# Nanobody recognition of a bacterial single-stranded DNA-binding protein

This site on a bacterial single-stranded DNA-binding protein posed a problem of mixed chemistry. Its strands and loops displayed basic, acidic, amide and aromatic groups together, and a binder had to cover the nonpolar surface without leaving polar groups unpartnered. All structures and changes in binding described here were computed, not measured.

Target sequence: MNKVILMGRLTKKPEVKYTQQNVAVARYTLAVARRFQQKGQSEVDFINCITFGKSAEFAQKYLNKGKQIAIVGKIQVRSWENENSQKQWSTEVIVEEQYFADSKVNETEGNSFNTVEQSDDDLPF

Starting nanobody: QVQLVESGGGLVQVGGSLRLSCVVSGSISGVNYVGWYRQAPGKRREMVADIERNGLLLYAGSVKGRFTISRDNAKKTSYLQMNNVKPEDTGVYYCRLESSRNYWGQGTQVTVSS

Co-folded model of the target and the binder:
Amino acid sequence: MNKVILMGRLTKKPEVKYTQQNVAVARYTLAVARRFQQKGQSEVDFINCITFGKSAEFAQKYLNKGKQIAIVGKIQVRSWENENSQKQWSTEVIVEEQYFADSKVNETEGNSFNTVEQSDDDLPF
Amino acid sequence: QVQLVESGGGLVQVGGSLRLSCVVSGSISGVNYVGWYRQAPGKRREMVADIERNGLLLYAGSVKGRFTISRDNAKKTSYLQMNNVKPEDTGVYYCRLESSRNYWGQGTQVTVSS
């Protein structure tokens, strides 16, 4: 099983490219805070993300530098040897799901709550 | 010593086609990226097309469906086929190759005229 869940902020606007079949491919880096209690140290991990198709189009349309999102995806690790016969690794998260996680709840979550019509059912009095 | 030499630039009419070549001279191994970039006067250099480490052939949105990147490993050459060119395609085109370090060509001018 390979699953990862992250929440963080984009370090810059997503880089969007296209395959020959016009499938969108988006790359971005998330700044993910560590659960770290000591002060005065760097507390952020920079996680490289890639996503495809409609998720890439979402990233292109809605994500910008500093936007906070939560993602669900999987880790992919690639290895190779450089010209000096040194083994190299790169780690990326293949993003499958993206969610807004901004603290400005009413403006970001308005459409989600507006489409939920369960308030009357949730009042059993 | 590794050198990249671009060729095939020049004047092309709107809607026309042009093929750029980038020849790698010297011995190099561990290539994990090949790309084409362009720079118009007064603008930042931008990616046009690349072959990424994962093997994907990827294109900028402004050229998708019009440009095709390829390479011939036997000739140590990469190509950028430019079809249906537009005035905004005018600029200096650079090839880039990444291995243990980044290598850039000197650039070739492409000018699209109406």
């Amino acid at each position: 099983m390979n699953k990862v869940i992250l929440m963080g902020r984009l370090t810059k606007k997503p880089e969007v490219k296209y395959t020959q079949q016009n499938v969108a491919v988006a790359r971005y880096t998330l700044a993910v805070a560590r659960r770290f209690q000591q002060k005065g140290q760097s507390e952020v991990d920079f996680i490289n993300c890639i996503t495809f198709g409609k998720s890439a189009e979402f990233a292109q349309k809605y994500l910008n530098k500093g936007k906070q999102i939560a993602i669900v995806g999987k880790i992919q690790v690639r290895s190779w040897e450089n010209e000096n016969s040194q083994k190299q690794w790169s780690t990326e998260v293949i993003v499958e799901e993206q969610y807004f996680a901004d603290s400005k709840v009413n403006e970001t979550e308005g459409n989600s709550f507006n489409t939920v019509e369960q308030s009357d059912d949730d009042l059993p009095f | 010593q590794v050198q990249l030499v671009e060729s095939g630039g020049g004047l092309v009419q709107v809607g026309g086609s042009l093929r750029l070549s980038c020849v790698v001279s010297g011995s190099i191994s561990g290539v994990n990226y090949v790309g084409w970039y362009r720079q118009a006067p007064g603008k930042r250099r931008e990616m046009v097309a690349d072959i990424e480490r994962n093997g994907l052939l990827l294109y900028a949105g402004s050229v998708k469906g019009r440009f095709t990147i390829s390479r011939d490993n036997a000739k140590k050459t990469s190509y950028l086929q430019m079809n249906n060119v537009k005035p905004e395609d005018t600029g200096v085109y650079y090839c880039r190759l990444e291995s243990s370090r980044n290598y850039w060509g000197q650039g070739t001018q492409v000018t699209v005229s109406s």

Numbering is sequential along each chain, not by an antibody scheme. Each design was made from the current lead, initially the starting nanobody, and compared with it. All mutations are in the binder.

## CDR2 and the target strands

The first design, Leu56Pro/Leu58Ile, replaced leucines that lay against target Phe52 and against target Lys17, Thr19 and Val25, respectively. Carrying it, the binder was predicted to attach far less firmly. No reliable pose emerged; proline and a β-branched residue may each have strained this part of CDR2.

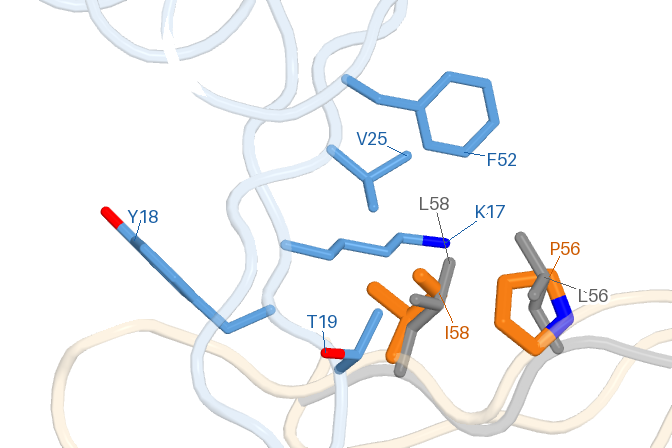
Leu56Pro/Leu58Ile overlaid on the lead's pose near target Lys17, Thr19, Val25 and Phe52, with old side chains gray, new ones orange and target residues blue. Each close-up shows one of several predicted models, with close polar atoms joined by dashes; some don't hold up in repeat predictions, and the text doesn't count them.

In Asn32Asp/Tyr59Trp, the asparagine had grazed target Trp80, while the tyrosine had touched Thr19 and Gln20 and formed a backbone hydrogen bond with Tyr18. I read the prediction as a loss for binding. Trp59 kept those contacts and Asp32 met Trp80, but binder Leu56 left Phe52. The contacts offered no clear explanation.

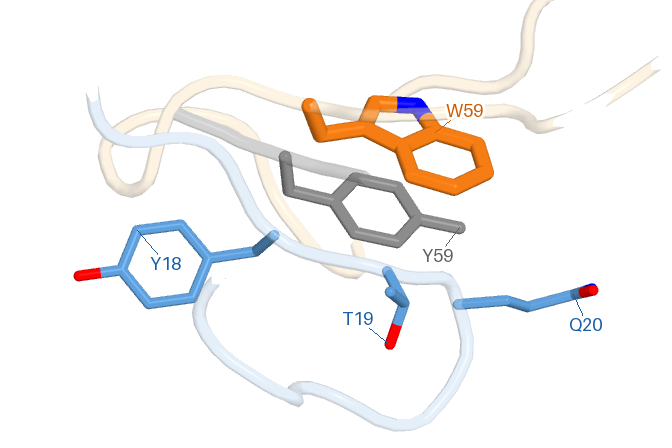
Tyr59Trp beside target Tyr18, Thr19 and Gln20.

Leu58Ile/Ser99Asp altered the leucine over target Val25 and a serine hydrogen-bonded to target Glu83. The computed outcome, relative to the current lead, was a large loss. The binding mode became uncertain. Isoleucine's shape was again suspect, although aspartate could also have repelled Glu83.

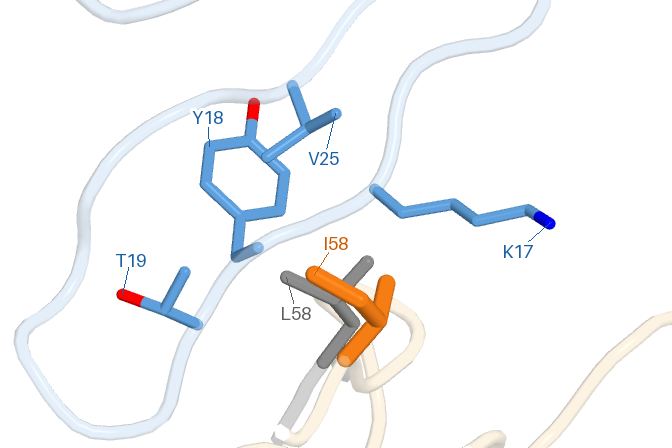
Leu58Ile beside target Lys17, Tyr18, Thr19 and Val25.

Leu57Val/Tyr59Arg changed two residues along target Tyr18 to Gln20, the leucine only brushing them. This binder was expected to attach less firmly. Val57 met Gln20, and Arg59 added hydrogen bonds to Gln20 and Asn22 but left Thr19. Such exposed bonds may not have repaid the cost of ordering a flexible side chain.

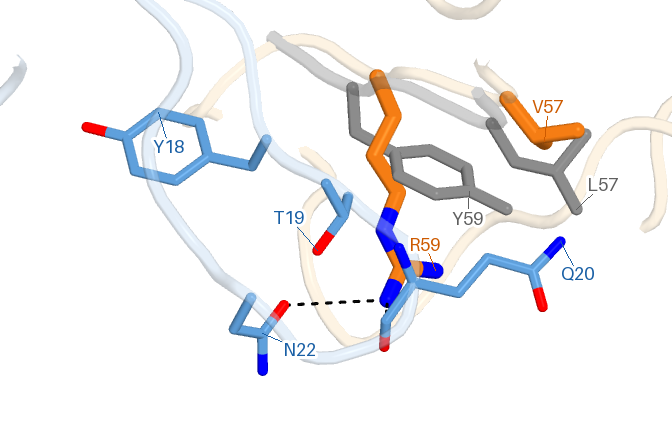
Leu57Val/Tyr59Arg beside target Tyr18, Thr19, Gln20 and Asn22.

Glu52Gln/Leu58Glu/Tyr103Ser replaced a glutamate paired with target Lys17 and Arg27, the leucine over Val25, and a tyrosine skimming Glu83. I took the prediction as a severe loss. No dependable complex formed, plausibly because salt bridges were removed while a charge entered a nonpolar contact.

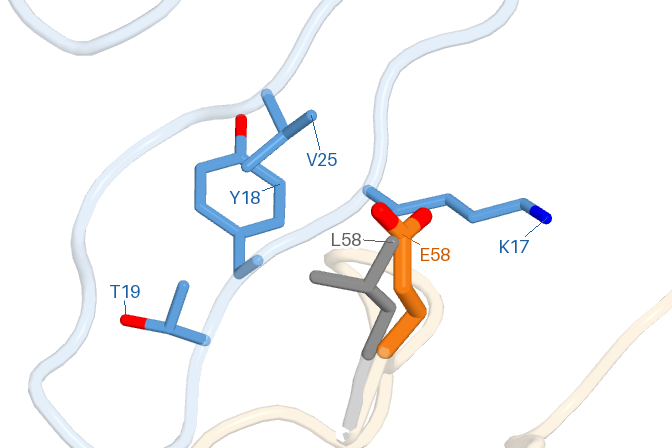
Leu58Glu overlaid on the lead's pose near target Lys17, Thr19 and Val25.

## The Glu83 loop and the Tyr18 strand

Ser29Gly/Ser100Gly removed two hydroxyls near target Glu83, of which only that of Ser100 had bonded to it. Against the current lead, the computed outcome was a wash. Both glycines merely grazed Glu83, and binder Leu56 left Phe52, suggesting that neither lost interaction was essential.

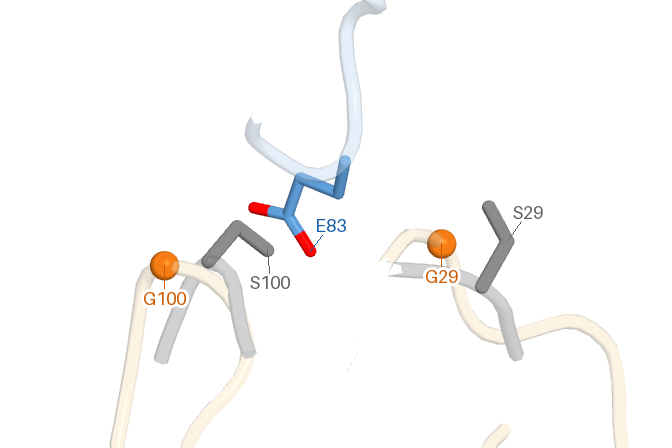
Ser29Gly/Ser100Gly beside target Glu83.

Leu58Asp/Tyr59Trp exchanged the neighbours covering target Lys17 to Gln20 and Val25. With these mutations, the binder was predicted to hold far less firmly. It had no credible pose. Trp59 had appeared earlier in an intact complex, so the short, charged Asp58 was the likelier cause.

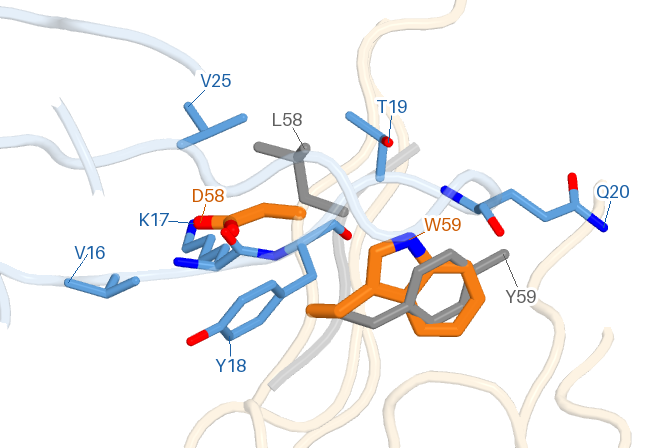
Leu58Asp/Tyr59Trp overlaid on the lead's pose near target Lys17 to Gln20 and Val25.

Ser99Asn/Tyr103Thr changed a serine bonded to target Glu83 and a tyrosine at its fringe. I regarded this as a non-event for predicted binding. Thr103 stayed peripheral, while Asn99 touched Trp80 and Asn82 and bonded to the backbone of Glu81 and Glu83, apparently trading one polar arrangement for an equivalent one.

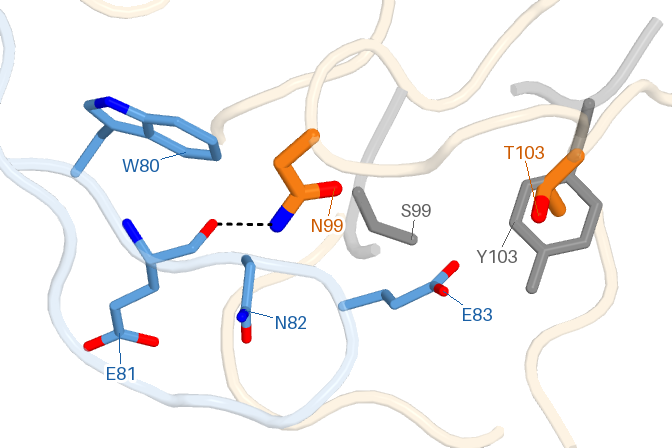
Ser99Asn/Tyr103Thr beside target Trp80 to Glu83.

Arg53Val/Tyr59His replaced the arginine on target Trp80 and the tyrosine along Tyr18 to Gln20. The computed outcome was a gain, and this design became the current lead. Val53 still covered Trp80, and His59 added a hydrogen bond to the Tyr18 backbone. Binder Val2, Tyr33 and Thr68 also gained contacts. The new bond may have helped, as may removing a positive charge near target Arg78.

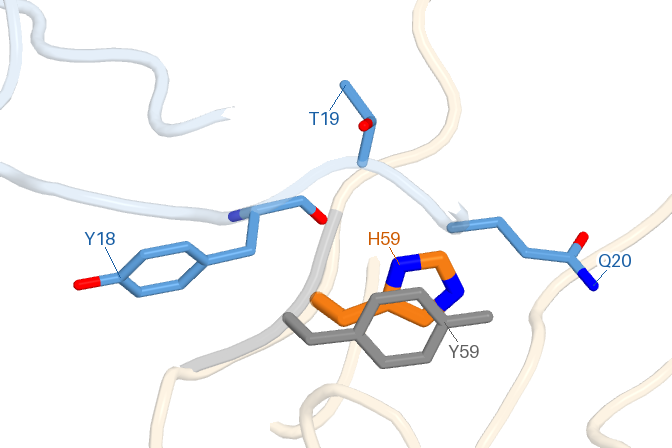
Tyr59His beside target Tyr18, Thr19 and Gln20.

## Arg78, Trp80 and the flanking contacts

In Asn32Lys/Asn54Asp/Leu57Ala, Asn32 had lacked a steady partner, Asn54 had rested on target Arg78, and Leu57 had brushed Tyr18 to Gln20. The binder was predicted to attach more firmly, and all three mutations were carried forward. Lys32 lay against Trp80, and Ala57 remained marginal. Asp54 and binder Glu52 both formed salt bridges with Arg78, although Glu52 gave up Lys17. Better charge matching probably contributed.

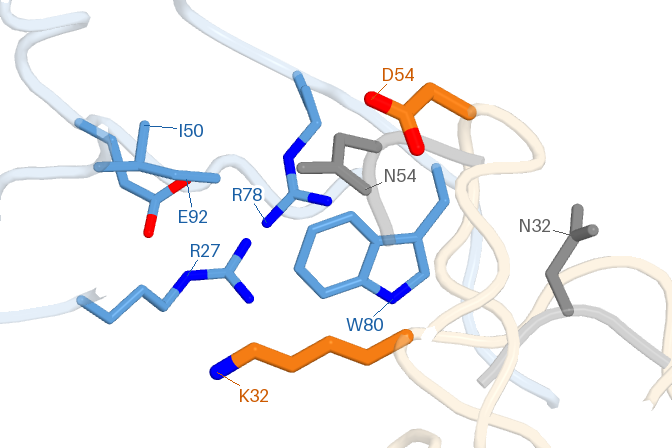
Asn32Lys/Asn54Asp among target Arg27, Ile50, Arg78, Trp80 and Glu92.

Ala57Pro/His59Tyr/Ser99Ala altered the marginal alanine, the histidine bonded to target Tyr18 and the serine bonded to Glu83. I read the model as showing a loss. Pro57 stayed marginal, Tyr59 exchanged the extra Tyr18 bond for one to Gln20, and Ala99 had no steady partner. Binder Val53 and Asp54 also left Arg78, so the cost was probably spread across the interface.

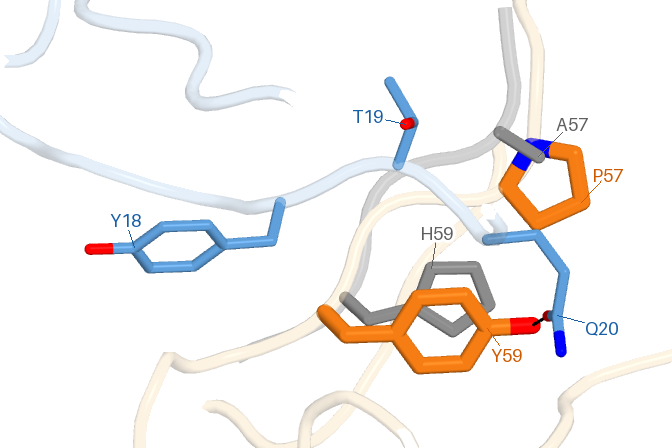
Ala57Pro/His59Tyr beside target Tyr18, Thr19 and Gln20.

Ile28His/Ser29Leu changed CDR1 residues that had lain against target Glu83 and skimmed Glu81 and Asn82, respectively. The predicted outcome was a gain, making this the current lead. His28 hydrogen-bonded to the Glu81 backbone and binder Val31 reached Trp80, while Leu29 had no lasting contact. CDR1 may have settled into a better fit.

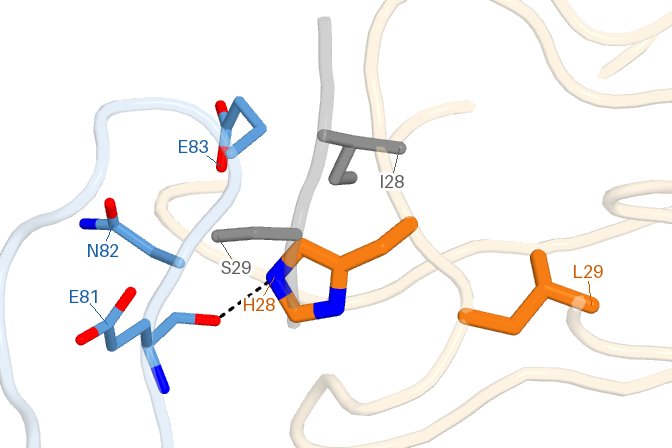
Ile28His/Ser29Leu beside target Glu81, Asn82 and Glu83.

## The Val25 patch and CDR3

Lys32Ser/Leu58Gln replaced the lysine on target Trp80 and the leucine on Lys17, Thr19 and Val25. This binder was expected to attach much less firmly. Its placement could not be established, perhaps because both contacts lost nonpolar surface.

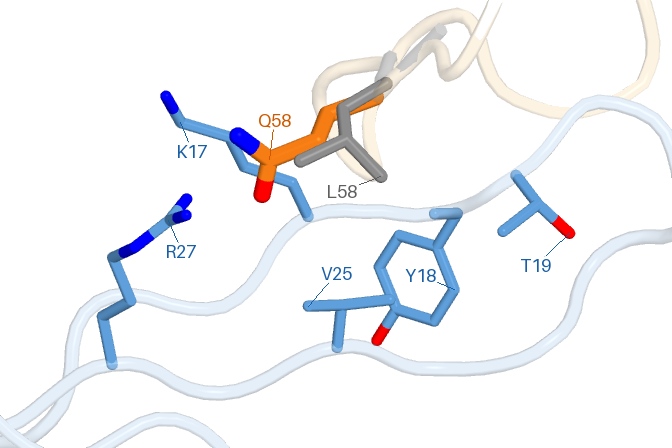
Leu58Gln overlaid on the lead's pose near target Lys17, Thr19, Val25 and Arg27.

Leu58Lys/Tyr103Asn changed the same leucine and a tyrosine by then hydrogen-bonded to target Glu83. I judged the prediction a heavy loss. No convincing pose was found. Lysine would have brought positive charge near target Lys17 and Arg27, and asparagine may have been too short to reach Glu83.

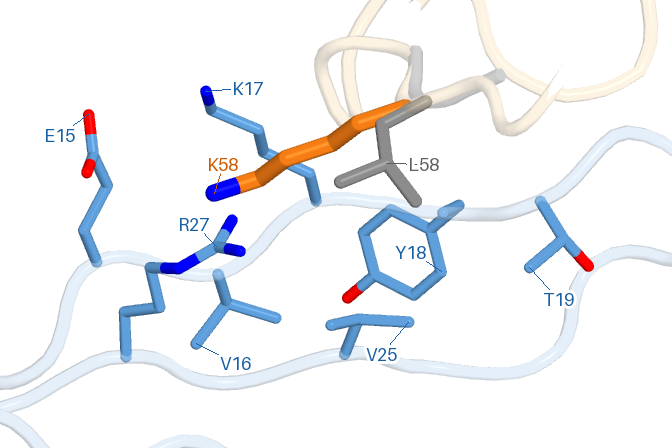
Leu58Lys overlaid on the lead's pose near target Lys17, Thr19, Val25 and Arg27.

Glu52Asp/Leu58Met/Ser100Arg altered the glutamate bridging target Arg27 and Arg78, the leucine over Val25, and the serine engaging Asn82 and Glu83. Against the current lead, the computed outcome was a loss. Asp52 made neither salt bridge, presumably for lack of reach, and Arg100 left Glu83 for Gln86 and Gln88. Met58 kept Lys17 and Val25 but not Thr19, suggesting that an unbranched nonpolar chain could partly imitate leucine.

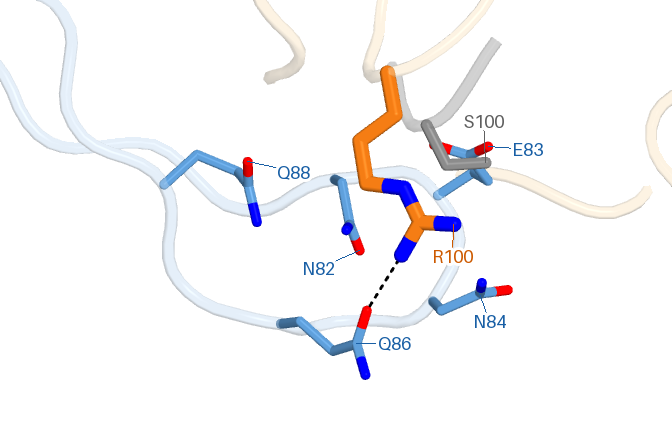
Ser100Arg beside target Asn82, Glu83, Gln86 and Gln88.

## The Arg78 to Glu83 segment

Val31Ile/Ser100Pro replaced the valine on target Trp80 and the serine hydrogen-bonded to Glu83. The binder was predicted to attach less firmly. Pro100 touched the loop without bonding to it. Binder Ile31 and Lys32 lay off Trp80, and His28 lost its bond to Glu81. Since Gly100 had been tolerated earlier, a displaced CDR1 or proline's rigidity seemed likelier causes than the missing hydroxyl.

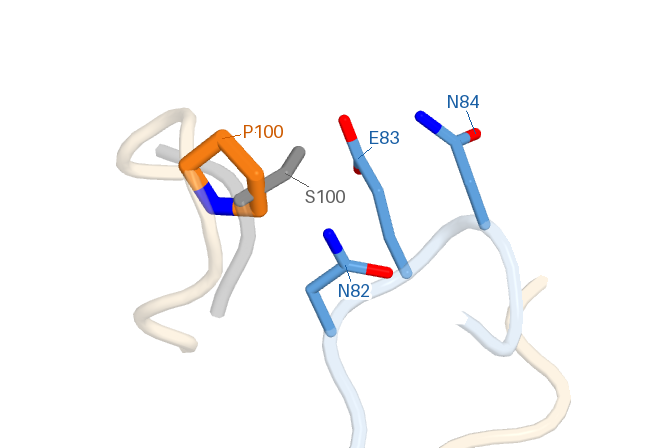
Ser100Pro beside target Asn82, Glu83 and Asn84.

Asp54Tyr/Tyr103Phe removed a carboxylate paired with target Arg78 and a hydroxyl bonded to Glu83. I saw a non-event for predicted binding. Tyr54 lay against Arg78 and bonded to the Ser79 backbone, perhaps compensating for the salt bridge, while Phe103 still touched Glu83.

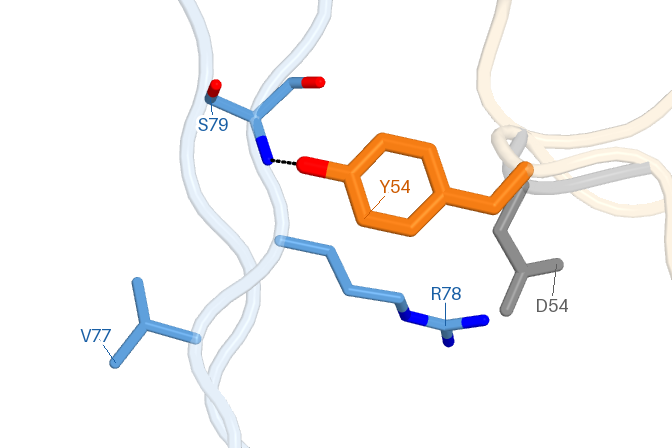
Asp54Tyr beside target Val77, Arg78 and Ser79.

His28Val/Val53Arg replaced the histidine bonded to target Glu81 and the valine spanning Arg78 and Trp80. The computed outcome, relative to the current lead, was a large loss. Val28 only grazed Glu83, Arg53 kept Trp80 alone, and binder Val31 and Lys32 left that tryptophan. Loss of a CDR1 anchor and repulsion from Arg78 were both plausible causes.

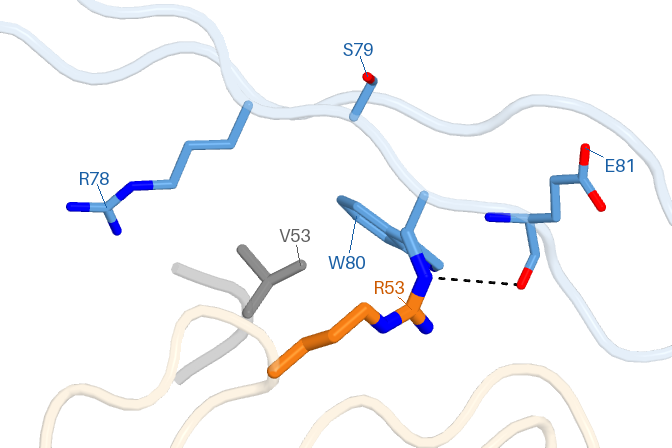
Val53Arg beside target Arg78, Ser79, Trp80 and Glu81.

## What the target asked of a binder

The best design carried Ile28His/Ser29Leu/Asn32Lys/Arg53Val/Asn54Asp/Leu57Ala/Tyr59His. It had a confidently modelled interface and was predicted to bind far better than the starting nanobody.

Its sequence was: QVQLVESGGGLVQVGGSLRLSCVVSGSHLGVKYVGWYRQAPGKRREMVADIEVDGLALHAGSVKGRFTISRDNAKKTSYLQMNNVKPEDTGVYYCRLESSRNYWGQGTQVTVSS

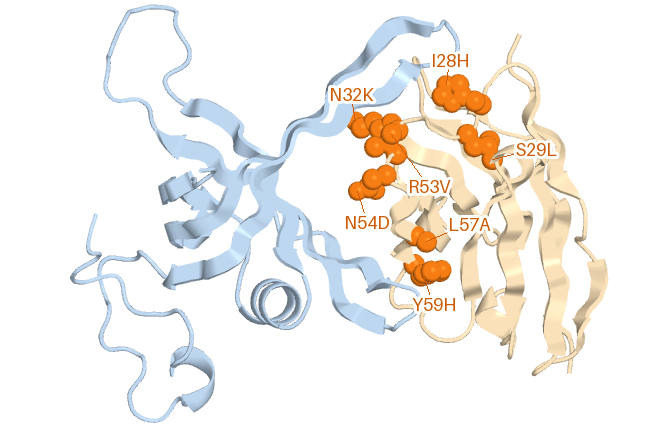
The complete complex, with the target pale blue, the binder pale orange and side chains differing from the start as orange spheres.

Because mutations always came in groups, preferences at single positions remained inferences. The predictions most consistently favored binder Leu58 over target Lys17, Thr19 and Val25. Every design with isoleucine or a polar or charged residue there lacked a reliable pose, and only the one with methionine retained it. Beside it, they favored His59, whose backbone and side chain both engaged the target Tyr18 backbone.

The target's basic residues were met by acids: Asp50 at Lys17, and the longer Glu52 at Arg27 and Arg78. Position 54 accepted aspartate or tyrosine against Arg78. Target Trp80 was best covered by Val31, Lys32 and the small, uncharged Val53, with His28 bonding to the nearby Glu81 backbone. Small polar residues at 99 and 100 and an aromatic ring at 103 suited the Glu83 loop, although their individual hydrogen bonds appeared dispensable.

The predictions argued against replacing Leu58, shortening or neutralizing Glu52, restoring arginine at 53, or introducing proline at 56, 57 or 100.